Scientist: The surface this nanobody covers is a patch of helices, glycine-containing loops and a bit of strand, with several exposed glutamates. It belongs to a uracil-DNA glycosylase-like domain-containing protein from Actinomycetota.

The target sequence is: MDRERFVRRLASVEIGTTFNFYRDGDGADVRRRRLRAYLEERAGAELLLVGEAAGYRGARVSGIPFTSERQLTGSGPAEATATIVQGTLGELGLEAVCWNVVPTHPGTASSNRRPTRAEVAAGRPFLVEIASGRRIVAVGRLAAEATGAAYLRHPSHGGAAEFRAGLLRFAAGGRL

The starting nanobody is: EVQLVESGGGLVQAGGSLRLSCVASGIILSKRYLAWYRQPPGNERDWVATINVTRIRYADSVKGRFTVSRDNAKNTLYLQMNSLEPEDTATYYCWDQANNIWGQGTLVTVSS

Predicted structure:
Amino acid sequence: MDRERFVRRLASVEIGTTFNFYRDGDGADVRRRRLRAYLEERAGAELLLVGEAAGYRGARVSGIPFTSERQLTGSGPAEATATIVQGTLGELGLEAVCWNVVPTHPGTASSNRRPTRAEVAAGRPFLVEIASGRRIVAVGRLAAEATGAAYLRHPSHGGAAEFRAGLLRFAAGGRL
Amino acid sequence: EVQLVESGGGLVQAGGSLRLSCVASGIILSKRYLAWYRQPPGNERDWVATINVTRIRYADSVKGRFTVSRDNAKNTLYLQMNSLEPEDTATYYCWDQANNIWGQGTLVTVSS
Repeated sequence: MDRERFVRRLASVEIGTTFNFYRDGDGADVRRRRLRAYLEERAGAELLLVGEAAGYRGARVSGIPFTSERQLTGSGPAEATATIVQGTLGELGLEAVCWNVVPTHPGTASSNRRPTRAEVAAGRPFLVEIASGRRIVAVGRLAAEATGAAYLRHPSHGGAAEFRAGLLRFAAGGRL
Repeated sequence: EVQLVESGGGLVQAGGSLRLSCVASGIILSKRYLAWYRQPPGNERDWVATINVTRIRYADSVKGRFTVSRDNAKNTLYLQMNSLEPEDTATYYCWDQANNIWGQGTLVTVSS
């Protein structure tokens, strides 16, 4: 993967009415630099965790899927899902790259909405490229439907224990 | 309480070697995603190496010169640094992803 070209393409894409935090808003340059570094660090990861879309307290600010600004810098927004996902990967000793079916943010600076089918389709070329050479697990139902990948219970709303157990089973034997 | 304590830094001449240690308490290192990072003077932290349950991976700048290992009996992660160059001068940190915890760091200075 040519990481520079990938990030440039991502920063120039229009995905419906979603907010492209790699192009727009304060800190877009920082988010692009972070994503390039993240992709280098995780270049050898054999696991891909794919979620639905960026969240307004998570990747919209941090630029890294399933990762909050609080986790990266010690300040700024925290996101419970990001904390659970990164904590669980660390506890299980799993190296993974995280992604979203919609790599931009559907919603406002203070809210999320469900992405449209057209937005999911527009995000797919980026997902296909990230997924190359990796075992994919879908976090949540929209991601599972969009990818056809093995389903993993989303950790929100009391799902953390099921998420952990499912991820462990997937890593150990490829079955969920 | 989870703690990570790095040691083994110091002054070394170019071409020399050092071994850094990261001693953990409150966690079992052999089952963790852990990493070494370094922060050169006046710069951001850079990724050096990652160890998980199945693999060890290195940044291109250190590959072939640095080796990560662990001693499960001592709950200690090591970074063996060989063929050191002045560009390796930095404070070296270990990191536990699960708890998002960093050690205090150990300074390595490579003189020419």

Colleague: Residues are numbered sequentially along each chain, with no antibody scheme. All structures and changes in binding here come from computation, not measurement. Each mutant is built on the baseline, the best design so far, and compared with it.

Scientist: What about N52Q, R57N, Q97T and N100L together? R57 salt-bridges target E95, Q97 and N100 hydrogen-bond to target Q86 and Q71 respectively, and N52 only grazes the surface.

Colleague: This mutant is predicted to bind far more weakly, and its placement is uncertain. Removing several polar contacts at once may be responsible, but no mutation can be singled out.

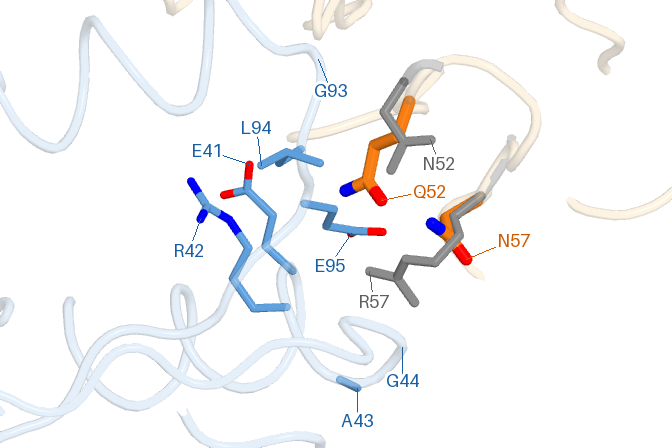
R57N and N52Q overlaid on the baseline pose near target E41, G44 and E95, with old side chains gray, new ones orange and target residues blue. In every panel, a dashed line is a polar contact in that particular model; the text counts only contacts that most of the models share.

Scientist: And V53R, in CDR2? The valine rests against target G93.

Colleague: That is expected to enhance affinity greatly, and it becomes the baseline. R53 keeps the packing and adds a backbone-to-backbone hydrogen bond with G93. Binder N52 gains a hydrogen bond to target E95, and Q97 to target R42. The arginine forms no salt bridge, so it may help by seating the loop better.

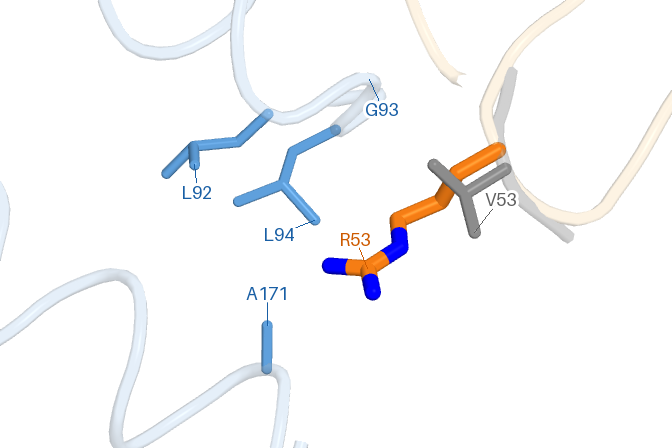
V53R beside target L92, G93 and L94.

Scientist: Take R32H, Y33R, R53V and N100Q. Y33 hydrogen-bonds to target R42 and packs around G90 and G93. R53 holds target G93, N100 holds Q71, and R32 makes little contact.

Colleague: The prediction is much weaker binding. The new arginine at 33 pairs with target E41 but sits near the positive R42, and the tyrosine's broad packing is gone. V53 loses the backbone bond. Both probably hurt, despite Q100 reaching target T83.

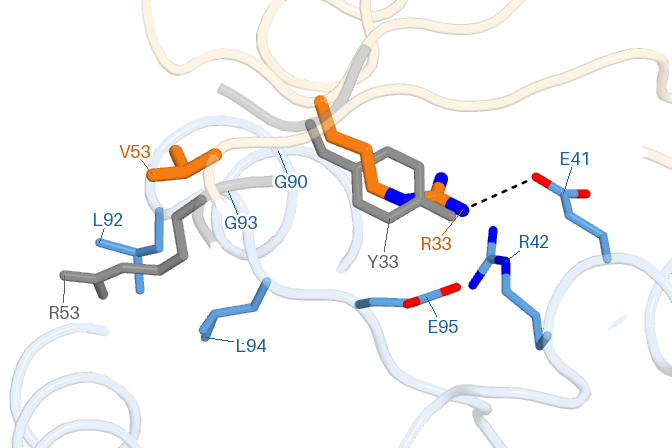
Y33R and R53V near target E41, R42, G90 and G93.

Scientist: What does T50R do? This CDR2 threonine just brushes target E41 and E95.

Colleague: It is expected to reduce affinity. R50 salt-bridges target E95 and bonds to the E41 backbone, but binder R55 switches from E95, its partner in this baseline, to target E46. The new arginine may merely compete with a neighbour.

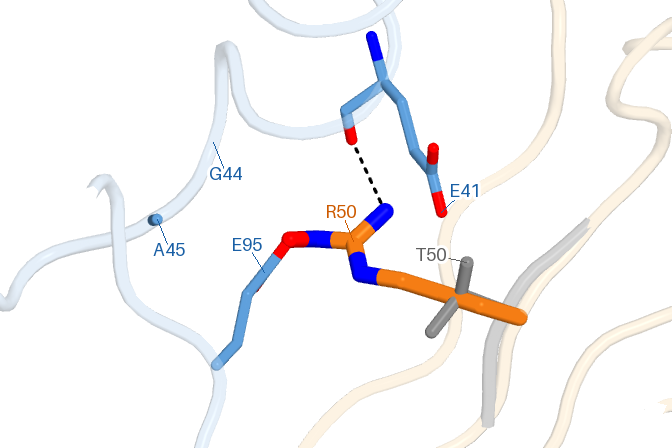
T50R near target E41 and E95.

Scientist: How about K31N with N52S? K31, in CDR1, lies loosely by target E91 to G93, and N52 hydrogen-bonds to target E95.

Colleague: The pair is predicted to bind more tightly, and both are carried forward. Neither new residue makes much contact in this model, though binder Y33 now packs against target R42. A smaller residue at 52 might let its neighbours settle, but the two effects cannot be separated.

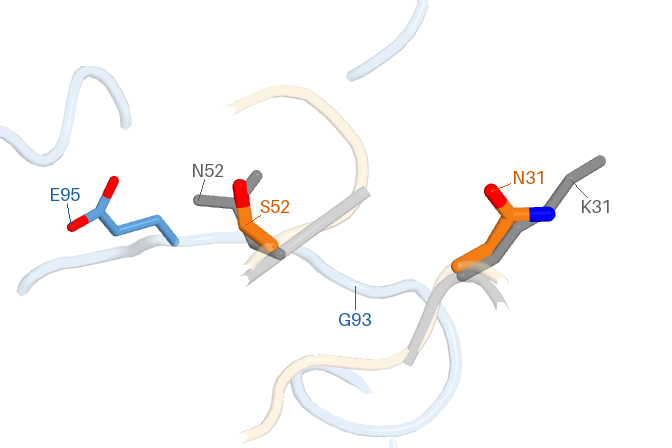
K31N and N52S with target G93 and E95.

Scientist: Consider L29I, I56T, W95Y and N99K. Binder W95 skims target R42, and the others have no lasting contact.

Colleague: Together they are expected to enhance affinity, so all join the baseline. None of the new residues touches the target consistently. Binder Y33 gains a hydrogen bond to target E41, and R57 packs on target E95, so the benefit is presumably indirect.

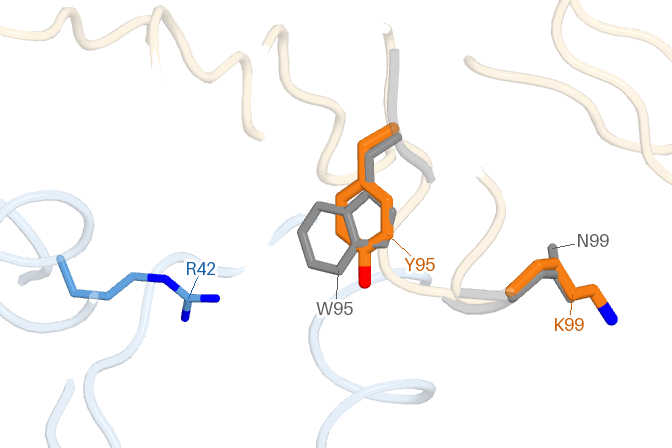
W95Y and N99K, with target R42.

Scientist: What of R32K, S52G, R53A and R55K? S52 lies against target E95, R55 salt-bridges it and bonds to the G44 backbone, and R53 bonds to the L92 and G93 backbones. R32 is peripheral.

Colleague: Binding is predicted to be weaker. K32 picks up target E91, but G52 and K55 both leave target E95, the lysine turning to E46. A53 keeps the G93 bond without the one to L92. Looser contact around E95 is a plausible cause.

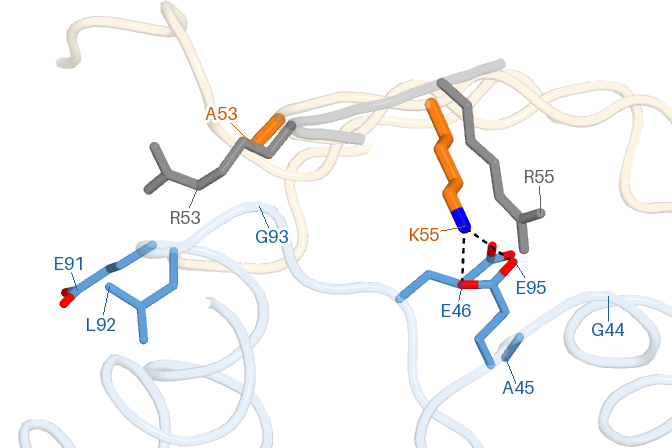
R55K and R53A near target E46, L92, G93 and E95.

Scientist: Suppose we combine R32H, R53L, R55S and R57I. Apart from R32, these arginines hydrogen-bond to the target backbone, and R55 and R57 also pair with target E95.

Colleague: That is expected to reduce affinity sharply, and no reliable pose emerges. The likely problem is that CDR2 loses the positive charges facing an acidic surface.

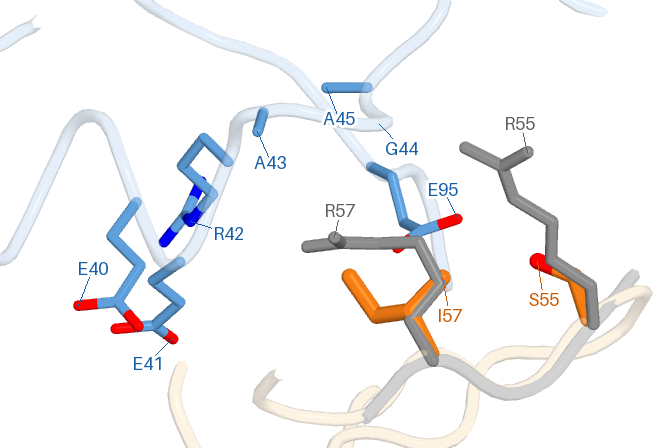
R57I and R55S superposed on the baseline pose near target E41, G44 and E95.

Scientist: And R57F with Q97T? R57 spans the target's E41 backbone, G44 and E95. Q97, in CDR3, hydrogen-bonds to target R42 and Q86.

Colleague: Far weaker binding is predicted, with no dependable model of the complex. Phenylalanine cannot form a salt bridge, and threonine is probably too short to replace glutamine. Either could account for it.

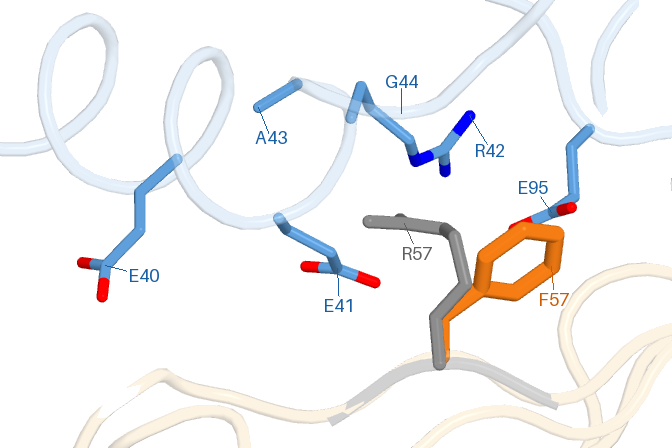
R57F overlaid on the baseline pose near target E41, G44 and E95.

Scientist: What about R53K alone? The arginine bonds to the backbone of target L92 and G93.

Colleague: Predicted affinity is essentially unchanged, and the baseline keeps arginine. Lysine preserves the G93 bond and packing while dropping the L92 bond, which suggests that bond is dispensable. Either long, basic side chain seems to suit this spot.

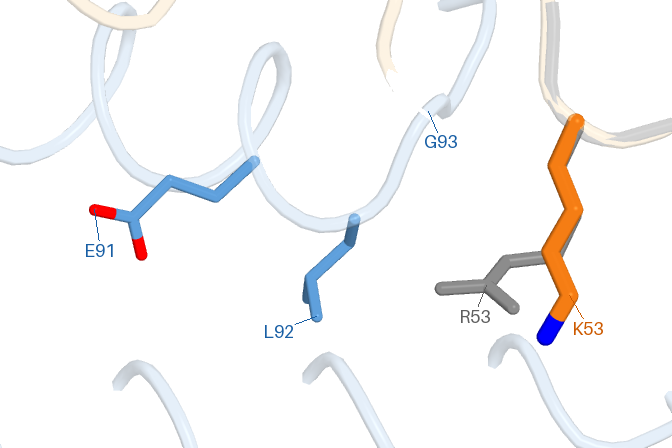
R53K beside target E91, L92 and G93.

Scientist: And the same swap at 57, R57K? That arginine bonds to the target's E41 backbone, packs on G44 and pairs with E95.

Colleague: This one is predicted to bind more weakly. K57 retains only the backbone bond, and binder Y33 loses its bond to target E41. Charge alone seems insufficient: arginine's broad guanidinium group can probably bridge sites that a single amine cannot.

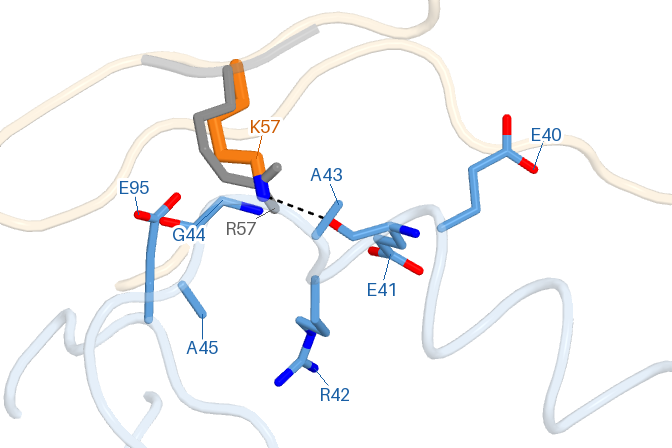
R57K among target E41, G44 and E95.

Scientist: How does N100Q fare by itself? This CDR3 asparagine packs on target Q71 and hydrogen-bonds to its backbone.

Colleague: It is expected to reduce affinity. Q100 still packs there, but bonds to the Q71 side chain instead. The shorter amide may fit better, and a backbone partner is usually less mobile.

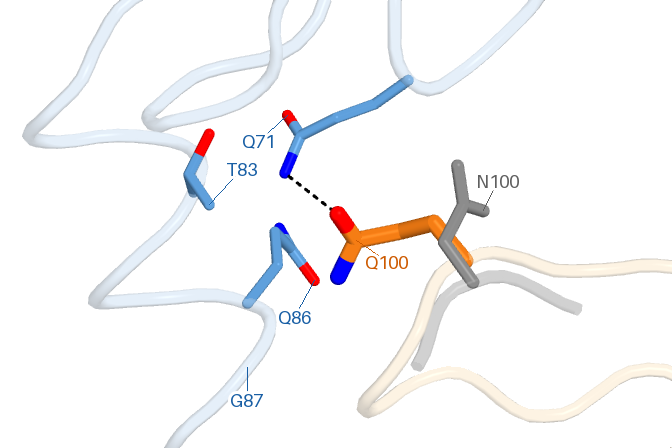
N100Q near target Q71, T83 and Q86.

Scientist: What happens with S52Y? The serine sits against target E95.

Colleague: The mutant is predicted to bind much more weakly. Y52 hydrogen-bonds to target E95 and packs on G93, but binder N31 and R53 both lose their backbone bonds to G93, and Y33 loses its packing there. The ring probably wedges its neighbours away.

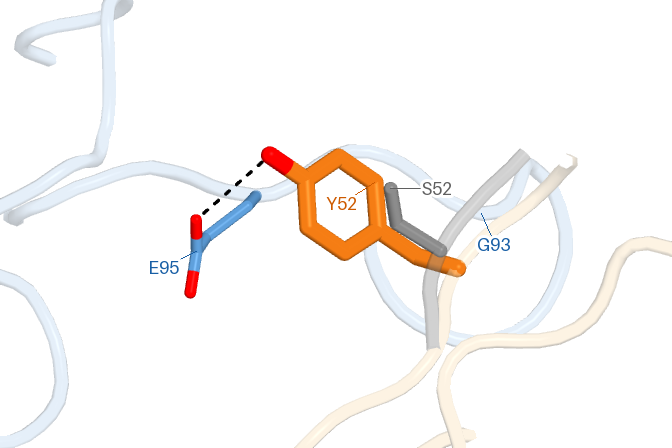
S52Y with target G93 and E95.

Scientist: And T50K? Again, the threonine hardly meets target E41 and E95.

Colleague: Lower affinity is expected. K50 salt-bridges both glutamates, yet comes close to the positive target R42, and binder Y33 loses its hydrogen bonds to E41 and R42. As with arginine here, the new contacts seem to displace existing ones.

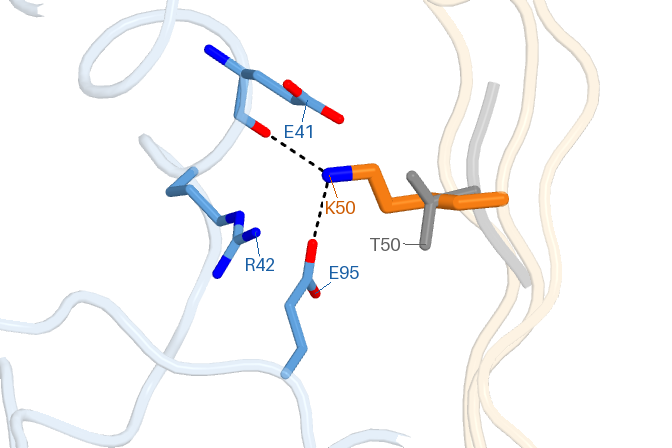
T50K among target E41, R42 and E95.

Scientist: Take R53F with R57Y. R53 sits on target L92 and G93, while R57 links target E41 and E95.

Colleague: They are expected to reduce affinity heavily, and the binder has no well-defined placement. Rings presumably cannot replace the arginines' charge and bonding geometry, though each mutation's share is unknown.

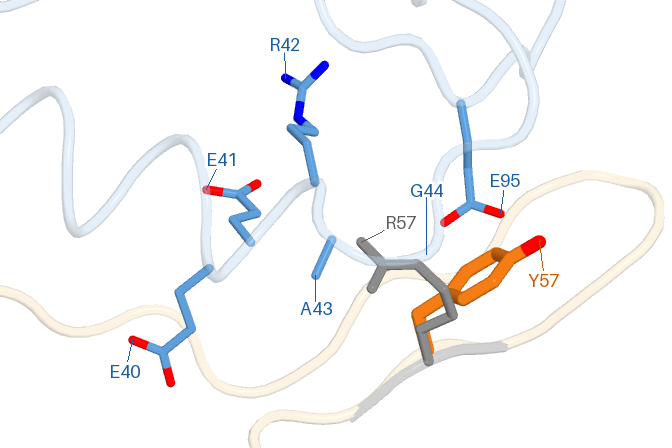
R57Y superposed on the baseline pose near target E41, G44 and E95.

Scientist: What if R57Y comes with S52H? Both original residues contact target E95.

Colleague: This too is predicted to bind far more weakly, without a trustworthy pose. Histidine may crowd position 52, as tyrosine appears to, while Y57 gives up the salt bridge.

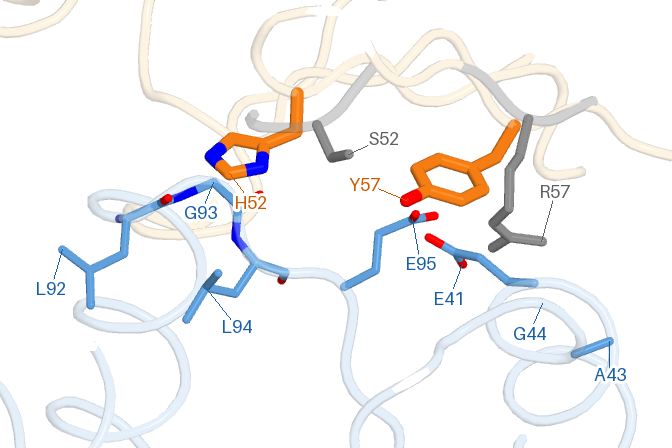
R57Y and S52H overlaid on the baseline pose near target E41, G93 and E95.

Scientist: And Y33H with T50E? Y33 hydrogen-bonds to target E41, R42 and G90 and packs on G93 and E95. T50 lies just off target E41 and E95.

Colleague: A large drop in affinity is predicted, and the pose is unresolved. Histidine lacks tyrosine's reach, and E50 would put a negative charge near the target's glutamates. Both explanations are plausible.

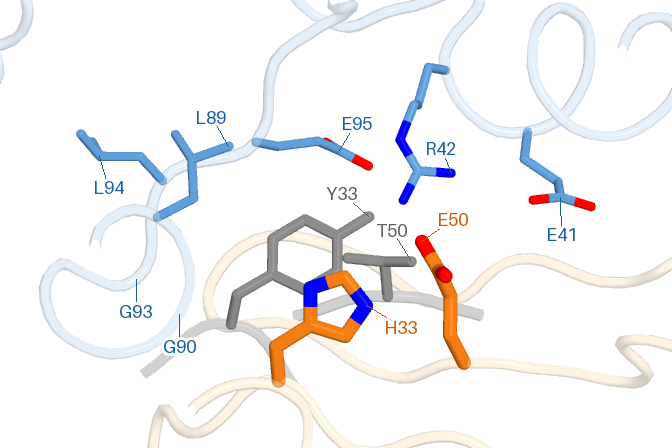
Y33H and T50E near target E41, R42, G90 and E95.

Scientist: Which design comes out best overall?

Colleague: The one carrying L29I, K31N, N52S, V53R, I56T, W95Y and N99K. It is predicted to bind far more tightly than the start, with a confidently modelled interface.

Its sequence is: EVQLVESGGGLVQAGGSLRLSCVASGIIISNRYLAWYRQPPGNERDWVATISRTRTRYADSVKGRFTVSRDNAKNTLYLQMNSLEPEDTATYYCYDQAKNIWGQGTLVTVSS

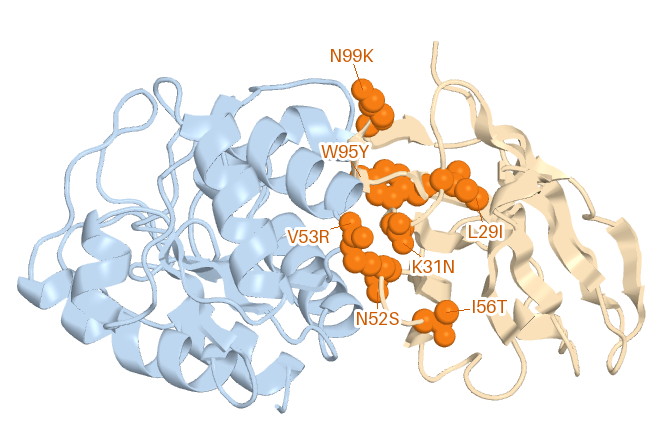
The final complex, with the target pale blue, the binder pale orange and side chains that differ from the start as orange spheres.

Scientist: So what does this target want from a binder?

Colleague: The predictions favor arginine at binder 57, and probably 55, to pair with target E95 and reach the backbone at E41 and G44. Arginine or lysine suits 53, where the binder's backbone, there and at N31, bonds to target G93. Tyrosine at 33 links target E41 and R42 to G90, although it is never changed alone.

Around that core, binder Q97 bonds to target R42 and Q86, and asparagine is preferred to glutamine at 100 for target Q71. The framework contributes too: Y37 and W47 meet target E41, and binder E44 pairs with target R33.

The predictions also favor small, neutral residues at 50 and 52, such as threonine and serine. They argue against long basic side chains at 50, rings at 52 and replacing R57. On this surface, an added salt bridge or hydrogen bond is unlikely to help if it displaces a neighbour's contacts.